User: The target is a phosphohistidine phosphatase from Ekhidna: MKSLYLIRHAKSSWSFDLDDHDRPLGKRGRKDVHKMGQHLLQNQPVPDILISSTASRALYTALHICDHWGLDEGRIKLDQGLYHAGASEILQIVQKAPECERLAIFGHNPGFTNVANAMANLDFDNVPTCGVVGINFNIRYWKDVKFGEGMLNFFYFPKGI
The starting design is an 83-residue minibinder: MNEDRVAFIRLPKRLSDITMKLAAFYPDEETGIISDKEEFEISGVLVDGEDGEKVVKREMPKITIFVNLDDGTVFFSRKKKRR

A model of the two together, with the target as the first chain:
Amino acid sequence: MKSLYLIRHAKSSWSFDLDDHDRPLGKRGRKDVHKMGQHLLQNQPVPDILISSTASRALYTALHICDHWGLDEGRIKLDQGLYHAGASEILQIVQKAPECERLAIFGHNPGFTNVANAMANLDFDNVPTCGVVGINFNIRYWKDVKFGEGMLNFFYFPKGI
Amino acid sequence: MNEDRVAFIRLPKRLSDITMKLAAFYPDEETGIISDKEEFEISGVLVDGEDGEKVVKREMPKITIFVNLDDGTVFFSRKKKRR
């Protein structure tokens, strides 16, 4: 009934000597995000709402994929709590999400690998940069999302598509 | 342009023709939802980017804007406050 896309930011760059929060996507990351945006559009439904970490690399990953989905920037909600959030904080953010059927959230490891594993009883070693985990929940409201009750729908990453 | 509130900057989807115009987007302060935008013009200093990419760097009072001329991507960094 509810669908969640967990999206780890694409590869970032250290080339500009910026603070971690502001590091931009690197050249590989920009290539990967376009490839992933095309793949998601071709193979999975477009989400209703995007929630992103405020960090540059996460937000610009969201923005680029949002372009592929044909969504207005007003579909993006910023949440600083996703910046290096752990699994419990990520769950709480999903529980407080605006009403929608399909939610995409953009953030960072290790929290995103850990929350994917916790939600759907998985044992992933790593969600790579620009990796996308799709999880379905048989629930009516986001507030009812719980660890262990998700069902893995898909797992995409740049080298596997 | 409101440097304190801006969340991201990008090229507008319908570009004006004569100069480089960018769009600054702002979140609603209560909800975090991107709810407003503003177009502005930019010039700056050419610097080297990743792998020989050409980047224009524009320093403003609270942020520094970077425009990658090779692929049109734009990003910024916030300046730190003095101690």
Where do they meet?

Expert: The binder covers a target helix bearing Leu59, Tyr60, Leu63 and Asp67, a stretch from Glu73 to Leu78 that ends in a strand, and the loop-rich region from Phe16 to Arg30. All structures and outcomes here are computed predictions, untested by experiment.

User: Each design mutates the parent sequence, the best binder so far. What do F8Q and I9V do to target engagement?

Expert: Probably much weaker engagement. Binder Phe8 packs against target Leu59, Tyr60, Leu63 and Glu73, while Ile9's backbone hydrogen-bonds to target Tyr60. The variant has no reliable pose, perhaps because polar glutamine suits that largely hydrophobic patch poorly.

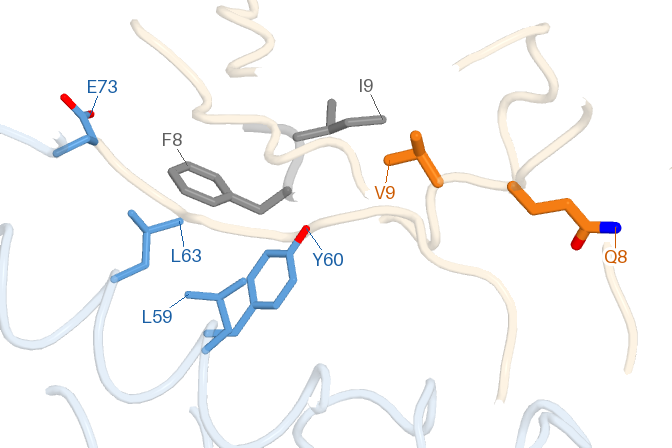
F8Q and I9V overlaid on the parent's pose, with old side chains gray, new ones orange, and target Leu59, Tyr60, Leu63 and Glu73 blue. Only one of the repeated predictions is pictured each time, with dashes for its possible hydrogen bonds; a bond that most other predictions lack is treated as absent in the text.

User: True or false: R10E, V74T, F75I and R78S together would outperform the parent sequence.

Expert: False, the design is predicted to underperform badly, with no dependable placement. Binder Arg10 forms salt bridges with target Asp67 and Glu73, which glutamate would likely repel. Isoleucine also removes the Phe75 ring from target Phe16, Leu18, Pro24 and Tyr60. Binder positions 74 and 78 hydrogen-bond through their backbones.

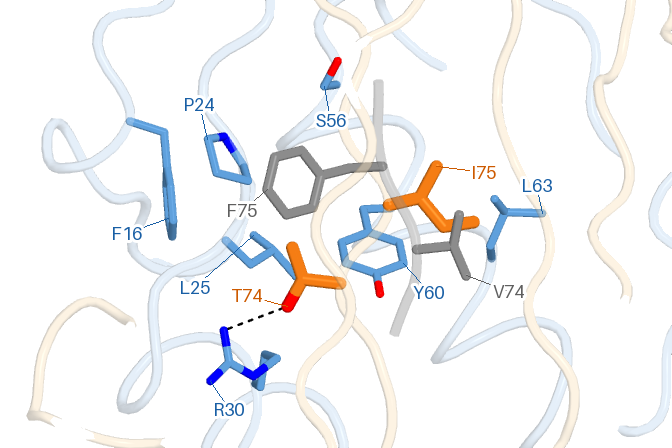
F75I and V74T near target Phe16, Pro24 and Tyr60.

User: Do P27A and R58E impair binding?

Expert: No, predicted binding improves, and both mutations are kept. Binder Pro27 rests on target Leu78, which alanine only grazes, and position 58 makes no lasting contact either way. The contacts don't explain the gain.

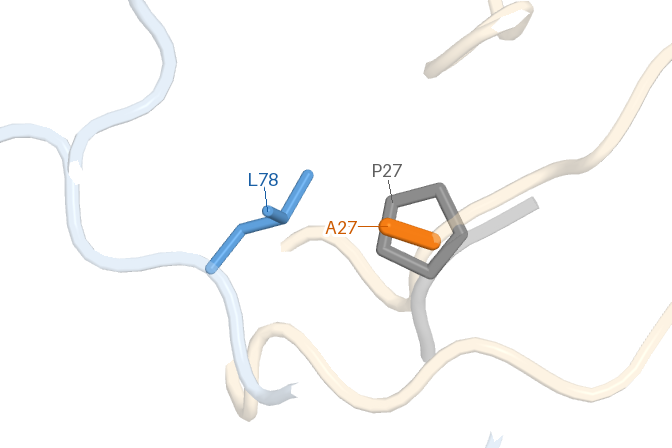
P27A beside target Leu78.

User: What's the verdict on I9L with K13E?

Expert: Unfavourable, with far weaker predicted binding and an uncertain pose. Besides Ile9's backbone bond to target Tyr60, this parent has binder Lys13 paired with target Asp67 and Glu73. Reversing that charge may be costly here.

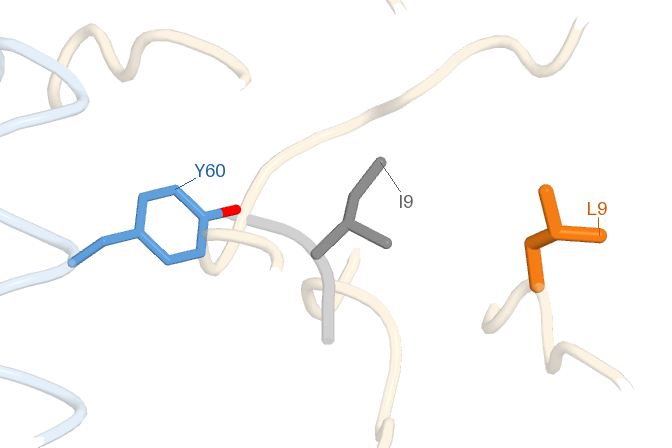
I9L overlaid on the parent's pose, near target Tyr60.

User: Can I9L with D70K be regarded as beneficial?

Expert: No, the pair is predicted to be highly detrimental, and the binder finds no settled position. Its Ile9 bonds to target Tyr60 through the backbone and its Asp70 has no steady partner, so the cause is unclear.

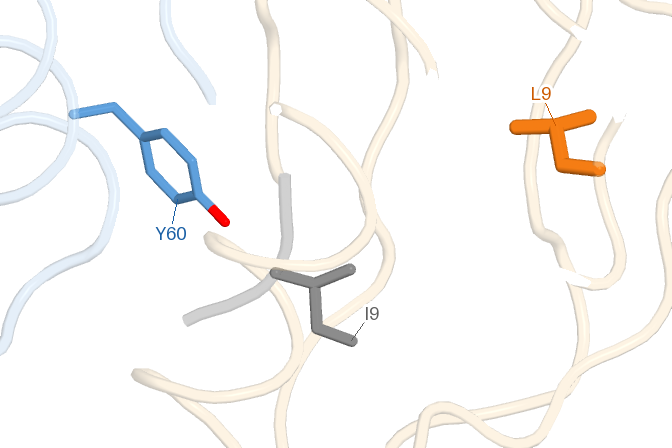
I9L superimposed on the parent's pose, beside target Tyr60.

User: Predict the consequence of I33A and V55P.

Expert: Probably much weaker engagement, with no convincing pose. Binder Ile33 only brushes target Ile76, but Val55 packs on target Phe16. Proline lacks a backbone NH and may disrupt the strand holding position 55.

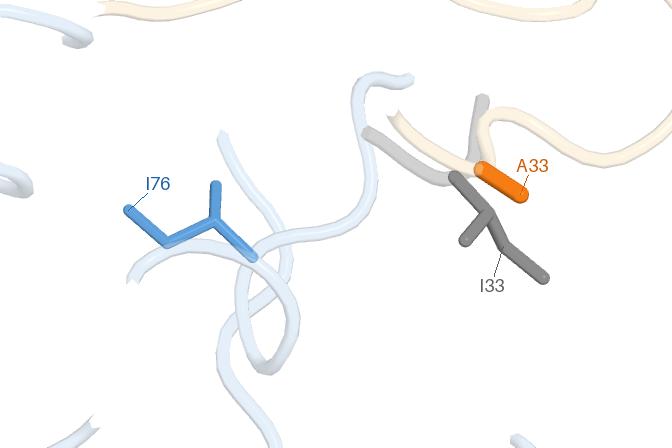
I33A near target Ile76.

User: True or false: I9L with I18D would beat the parent sequence.

Expert: True, by a large predicted margin, and both are carried forward. Binder Leu9 keeps the backbone bond to target Tyr60, and position 18 stays out of steady contact, leaving the gain unexplained. Leucine at 9 is evidently tolerable in the right company.

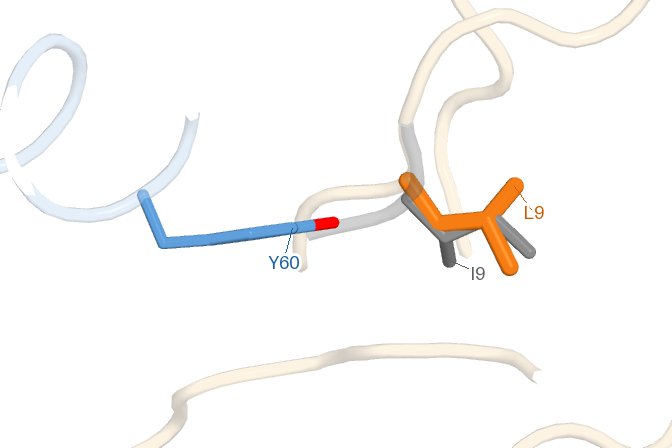
I9L next to target Tyr60.

User: Do F8Y and D51Y impair binding?

Expert: Yes, predicted binding is badly impaired. Binder Tyr8 covers the same patch as Phe8, while position 51 goes from skimming target Lys27 to skimming Ser15. Elsewhere, binder Ile34 loses its backbone hydrogen bond to target Ile76, which may account for some of the drop.

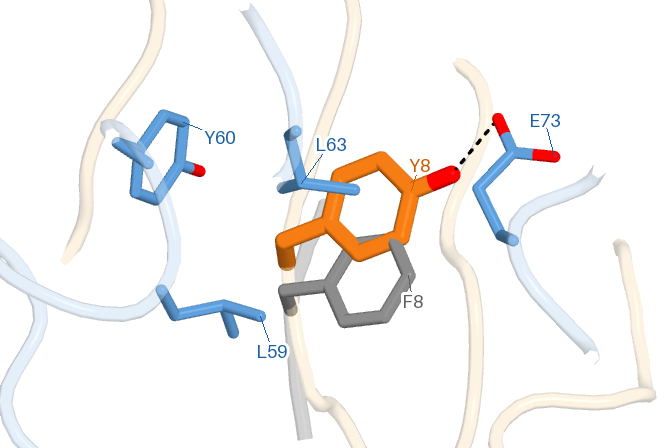
F8Y among target Leu59, Tyr60, Leu63 and Glu73.

User: What's the verdict on A7I with F75S?

Expert: Unfavourable, with much weaker modelled binding. Binder Ile7 packs on target Leu78, which alanine hardly reaches. But Ser75 retains only target Pro24, giving up Phe16 and Leu18. That lost hydrophobic cover plausibly outweighs the new packing.

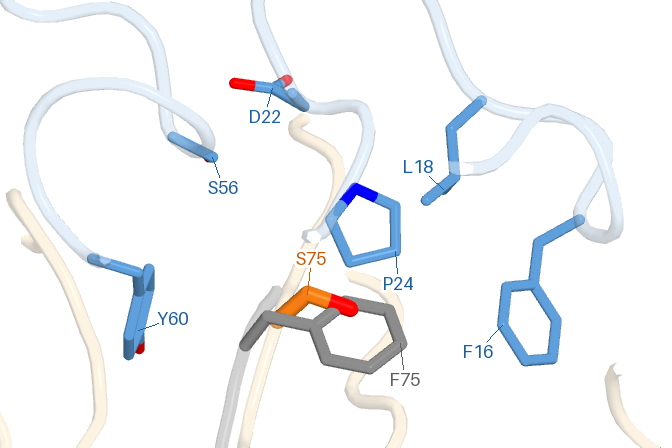
F75S near target Phe16, Leu18 and Pro24.

User: Are R10A, E50D, V55T and D71Y beneficial together?

Expert: No, they are predicted to be very harmful, leaving no trustworthy pose. The binder gives up the charges that pair Arg10 with target Asp67 and Glu73, and Asp71 with target Arg30. Glu50, which bonds to target Ser13, Ser15 and Lys27, is shortened, and Val55 turns polar beside target Phe16. Any of these could matter.

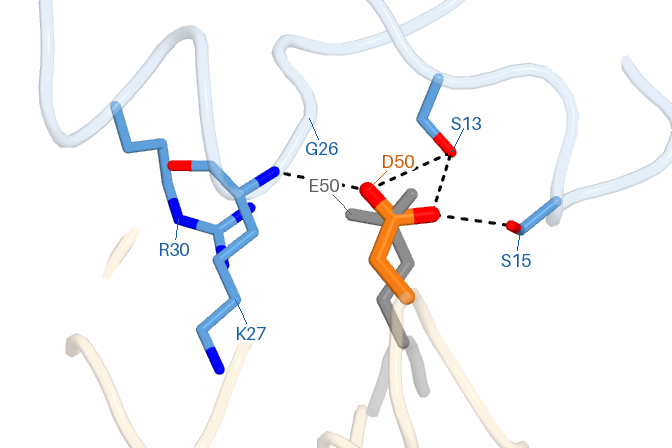
E50D near target Ser13, Ser15 and Lys27.

User: What should I expect from F8E and F75M?

Expert: Probably far weaker engagement, with the placement unresolved. Both binder rings leave their hydrophobic patches. Glutamate would put a charge against target Leu59 and Leu63, and flexible methionine may fit target Phe16 and Leu18 less snugly.

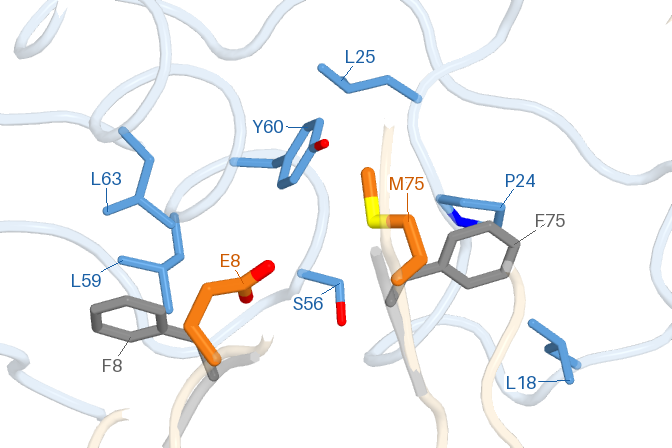
F75M and F8E near target Leu18, Pro24, Leu59 and Leu63.

User: True or false: L9V, V47E, V74N and R78V would outperform the parent sequence.

Expert: False, the design is predicted to fall far short, without a credible pose. In the parent, binder Leu9 and Val74 bond to target Tyr60, and Arg78 to target Asp22, all through binder backbone; Val47 has no steady contact. The new side chains might unsettle those strands.

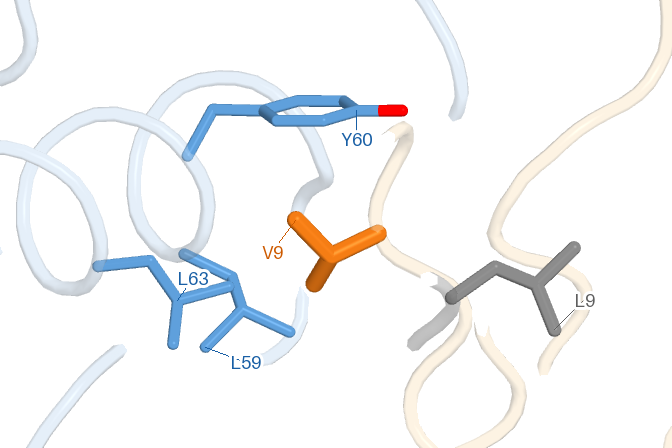
L9V near target Leu59, Tyr60 and Leu63.

User: Do G32A and F76M impair binding?

Expert: Yes, severely in the prediction, and the pose becomes uncertain. Binder Gly32 shares a backbone hydrogen bond with target Leu78, whereas Phe76 scarcely meets target Asp22. Alanine may restrict a loop shape that glycine allows.

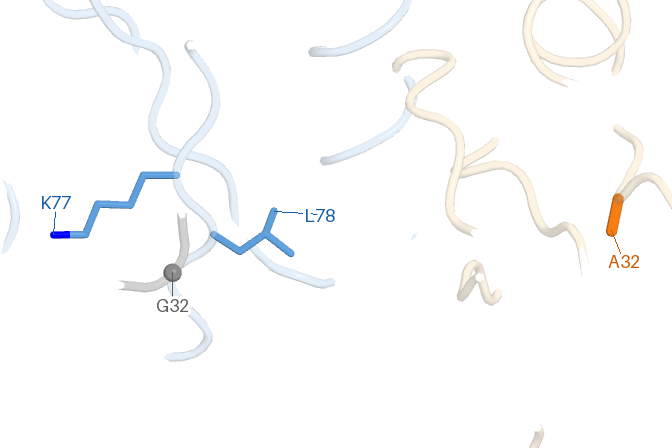
G32A overlaid on the parent's pose, near target Lys77 and Leu78.

User: What's the verdict on I33W with F75R?

Expert: Unfavourable, with far weaker predicted binding and no clear docking position. Binder Ile33 lies against target Lys77, where tryptophan may be too bulky, and Arg75 would bring a charge to hydrophobic target Phe16, Leu18 and Pro24.

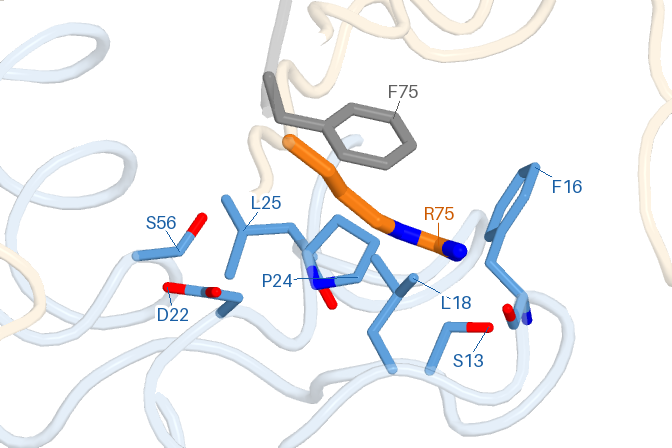
F75R laid onto the parent's pose, near target Phe16, Leu18 and Pro24.

User: Can L9H with E50D be considered beneficial?

Expert: No, it is predicted to be detrimental, though less drastically. Binder His9 preserves the bond to target Tyr60. Asp50 still hydrogen-bonds to target Ser13 and Ser15, but loses Glu50's packing on Ser15 and its bond to the Lys27 backbone, suggesting aspartate is too short.

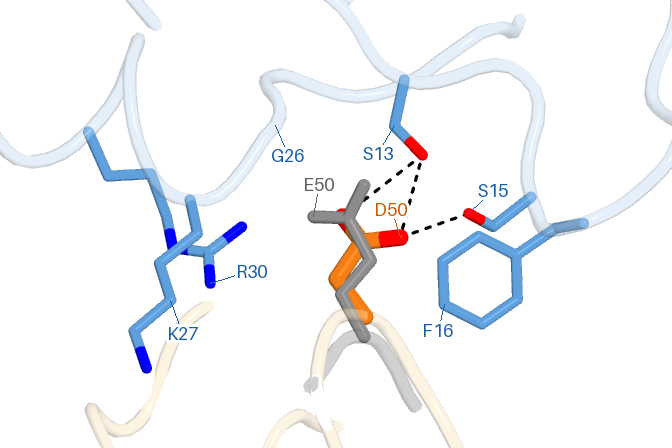
E50D beside target Ser13, Ser15 and Lys27.

User: Predict the consequence of P12I, K13E, P61E and D70K.

Expert: Probably stronger engagement, and all four are kept. None of these binder positions holds a steady contact before or after, and binder Glu50 even loses its bond to target Ser13, so contacts offer no explanation. Lys13 has no salt bridge in this parent, which may be why its reversal is now tolerated.

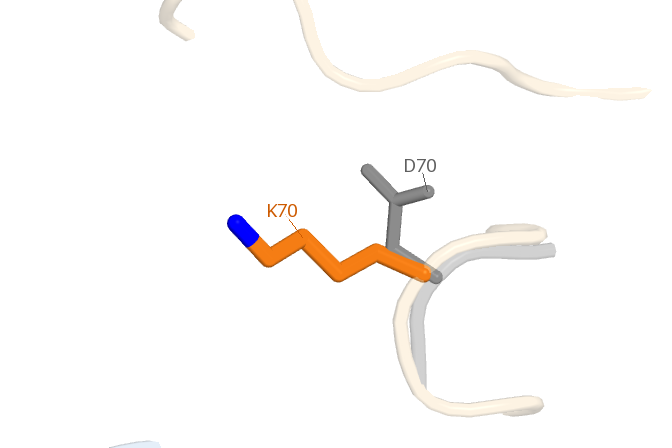
D70K, with no target residue close enough to show.

User: True or false: F25H with V55A would beat the parent sequence.

Expert: False, it is predicted to do far worse, with no reliable pose. Binder Phe25 packs on target Glu73, and Val55 on target Phe16. More polar histidine and smaller alanine could each erode that packing.

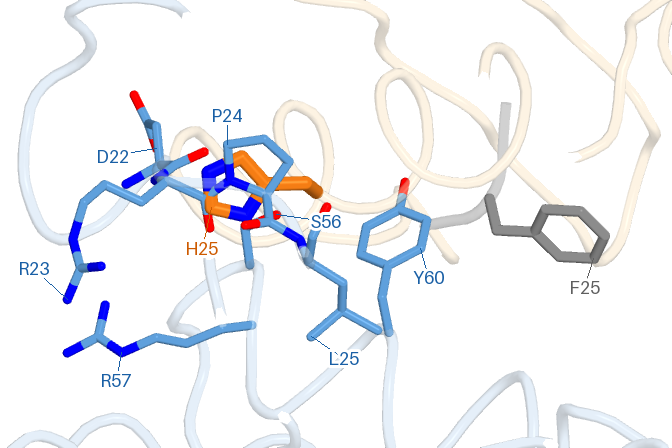
F25H overlaid on the parent's pose, near target Asp22, Pro24 and Tyr60.

User: Which design is best overall?

Expert: The one carrying I9L, P12I, K13E, I18D, P27A, R58E, P61E and D70K, predicted to bind far better than the start, with a confident interface: MNEDRVAFLRLIERLSDDTMKLAAFYADEETGIISDKEEFEISGVLVDGEDGEKVVKEEMEKITIFVNLKDGTVFFSRKKKRR

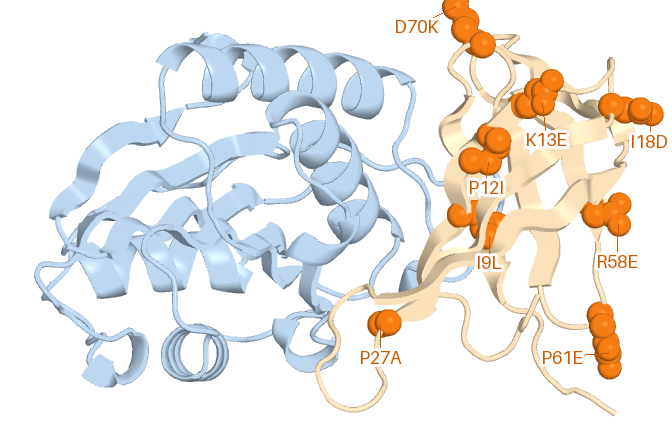
The final complex, with the target pale blue, the binder pale orange and mutated side chains as orange spheres.

User: What does this target want from a binder?

Expert: The predictions favor phenylalanine at binder position 8, against target Leu59, Tyr60 and Leu63, and at 75, against target Phe16, Leu18 and Pro24. Binder Val55 and Phe66 add hydrophobic cover on target Phe16, and Phe25 packs on target Glu73.

Around these, they favor binder Arg10 facing target Asp67 and Glu73, acidic binder residues 53 and 71 facing target Arg30, and a glutamate at 50 long enough to reach target Lys27. Backbone bonds complete the interface, from binder Gly32 and Ile34 to target Leu78 and Ile76, from Leu9 and Val74 to target Tyr60, and from Arg78 to target Asp22.

They disfavor shrinking or charging the hydrophobic anchors, removing Arg10's charge, and putting proline at 55. The predicted gains come with those anchors intact and most changes away from the interface. Since every design combines mutations, each position's role remains an inference.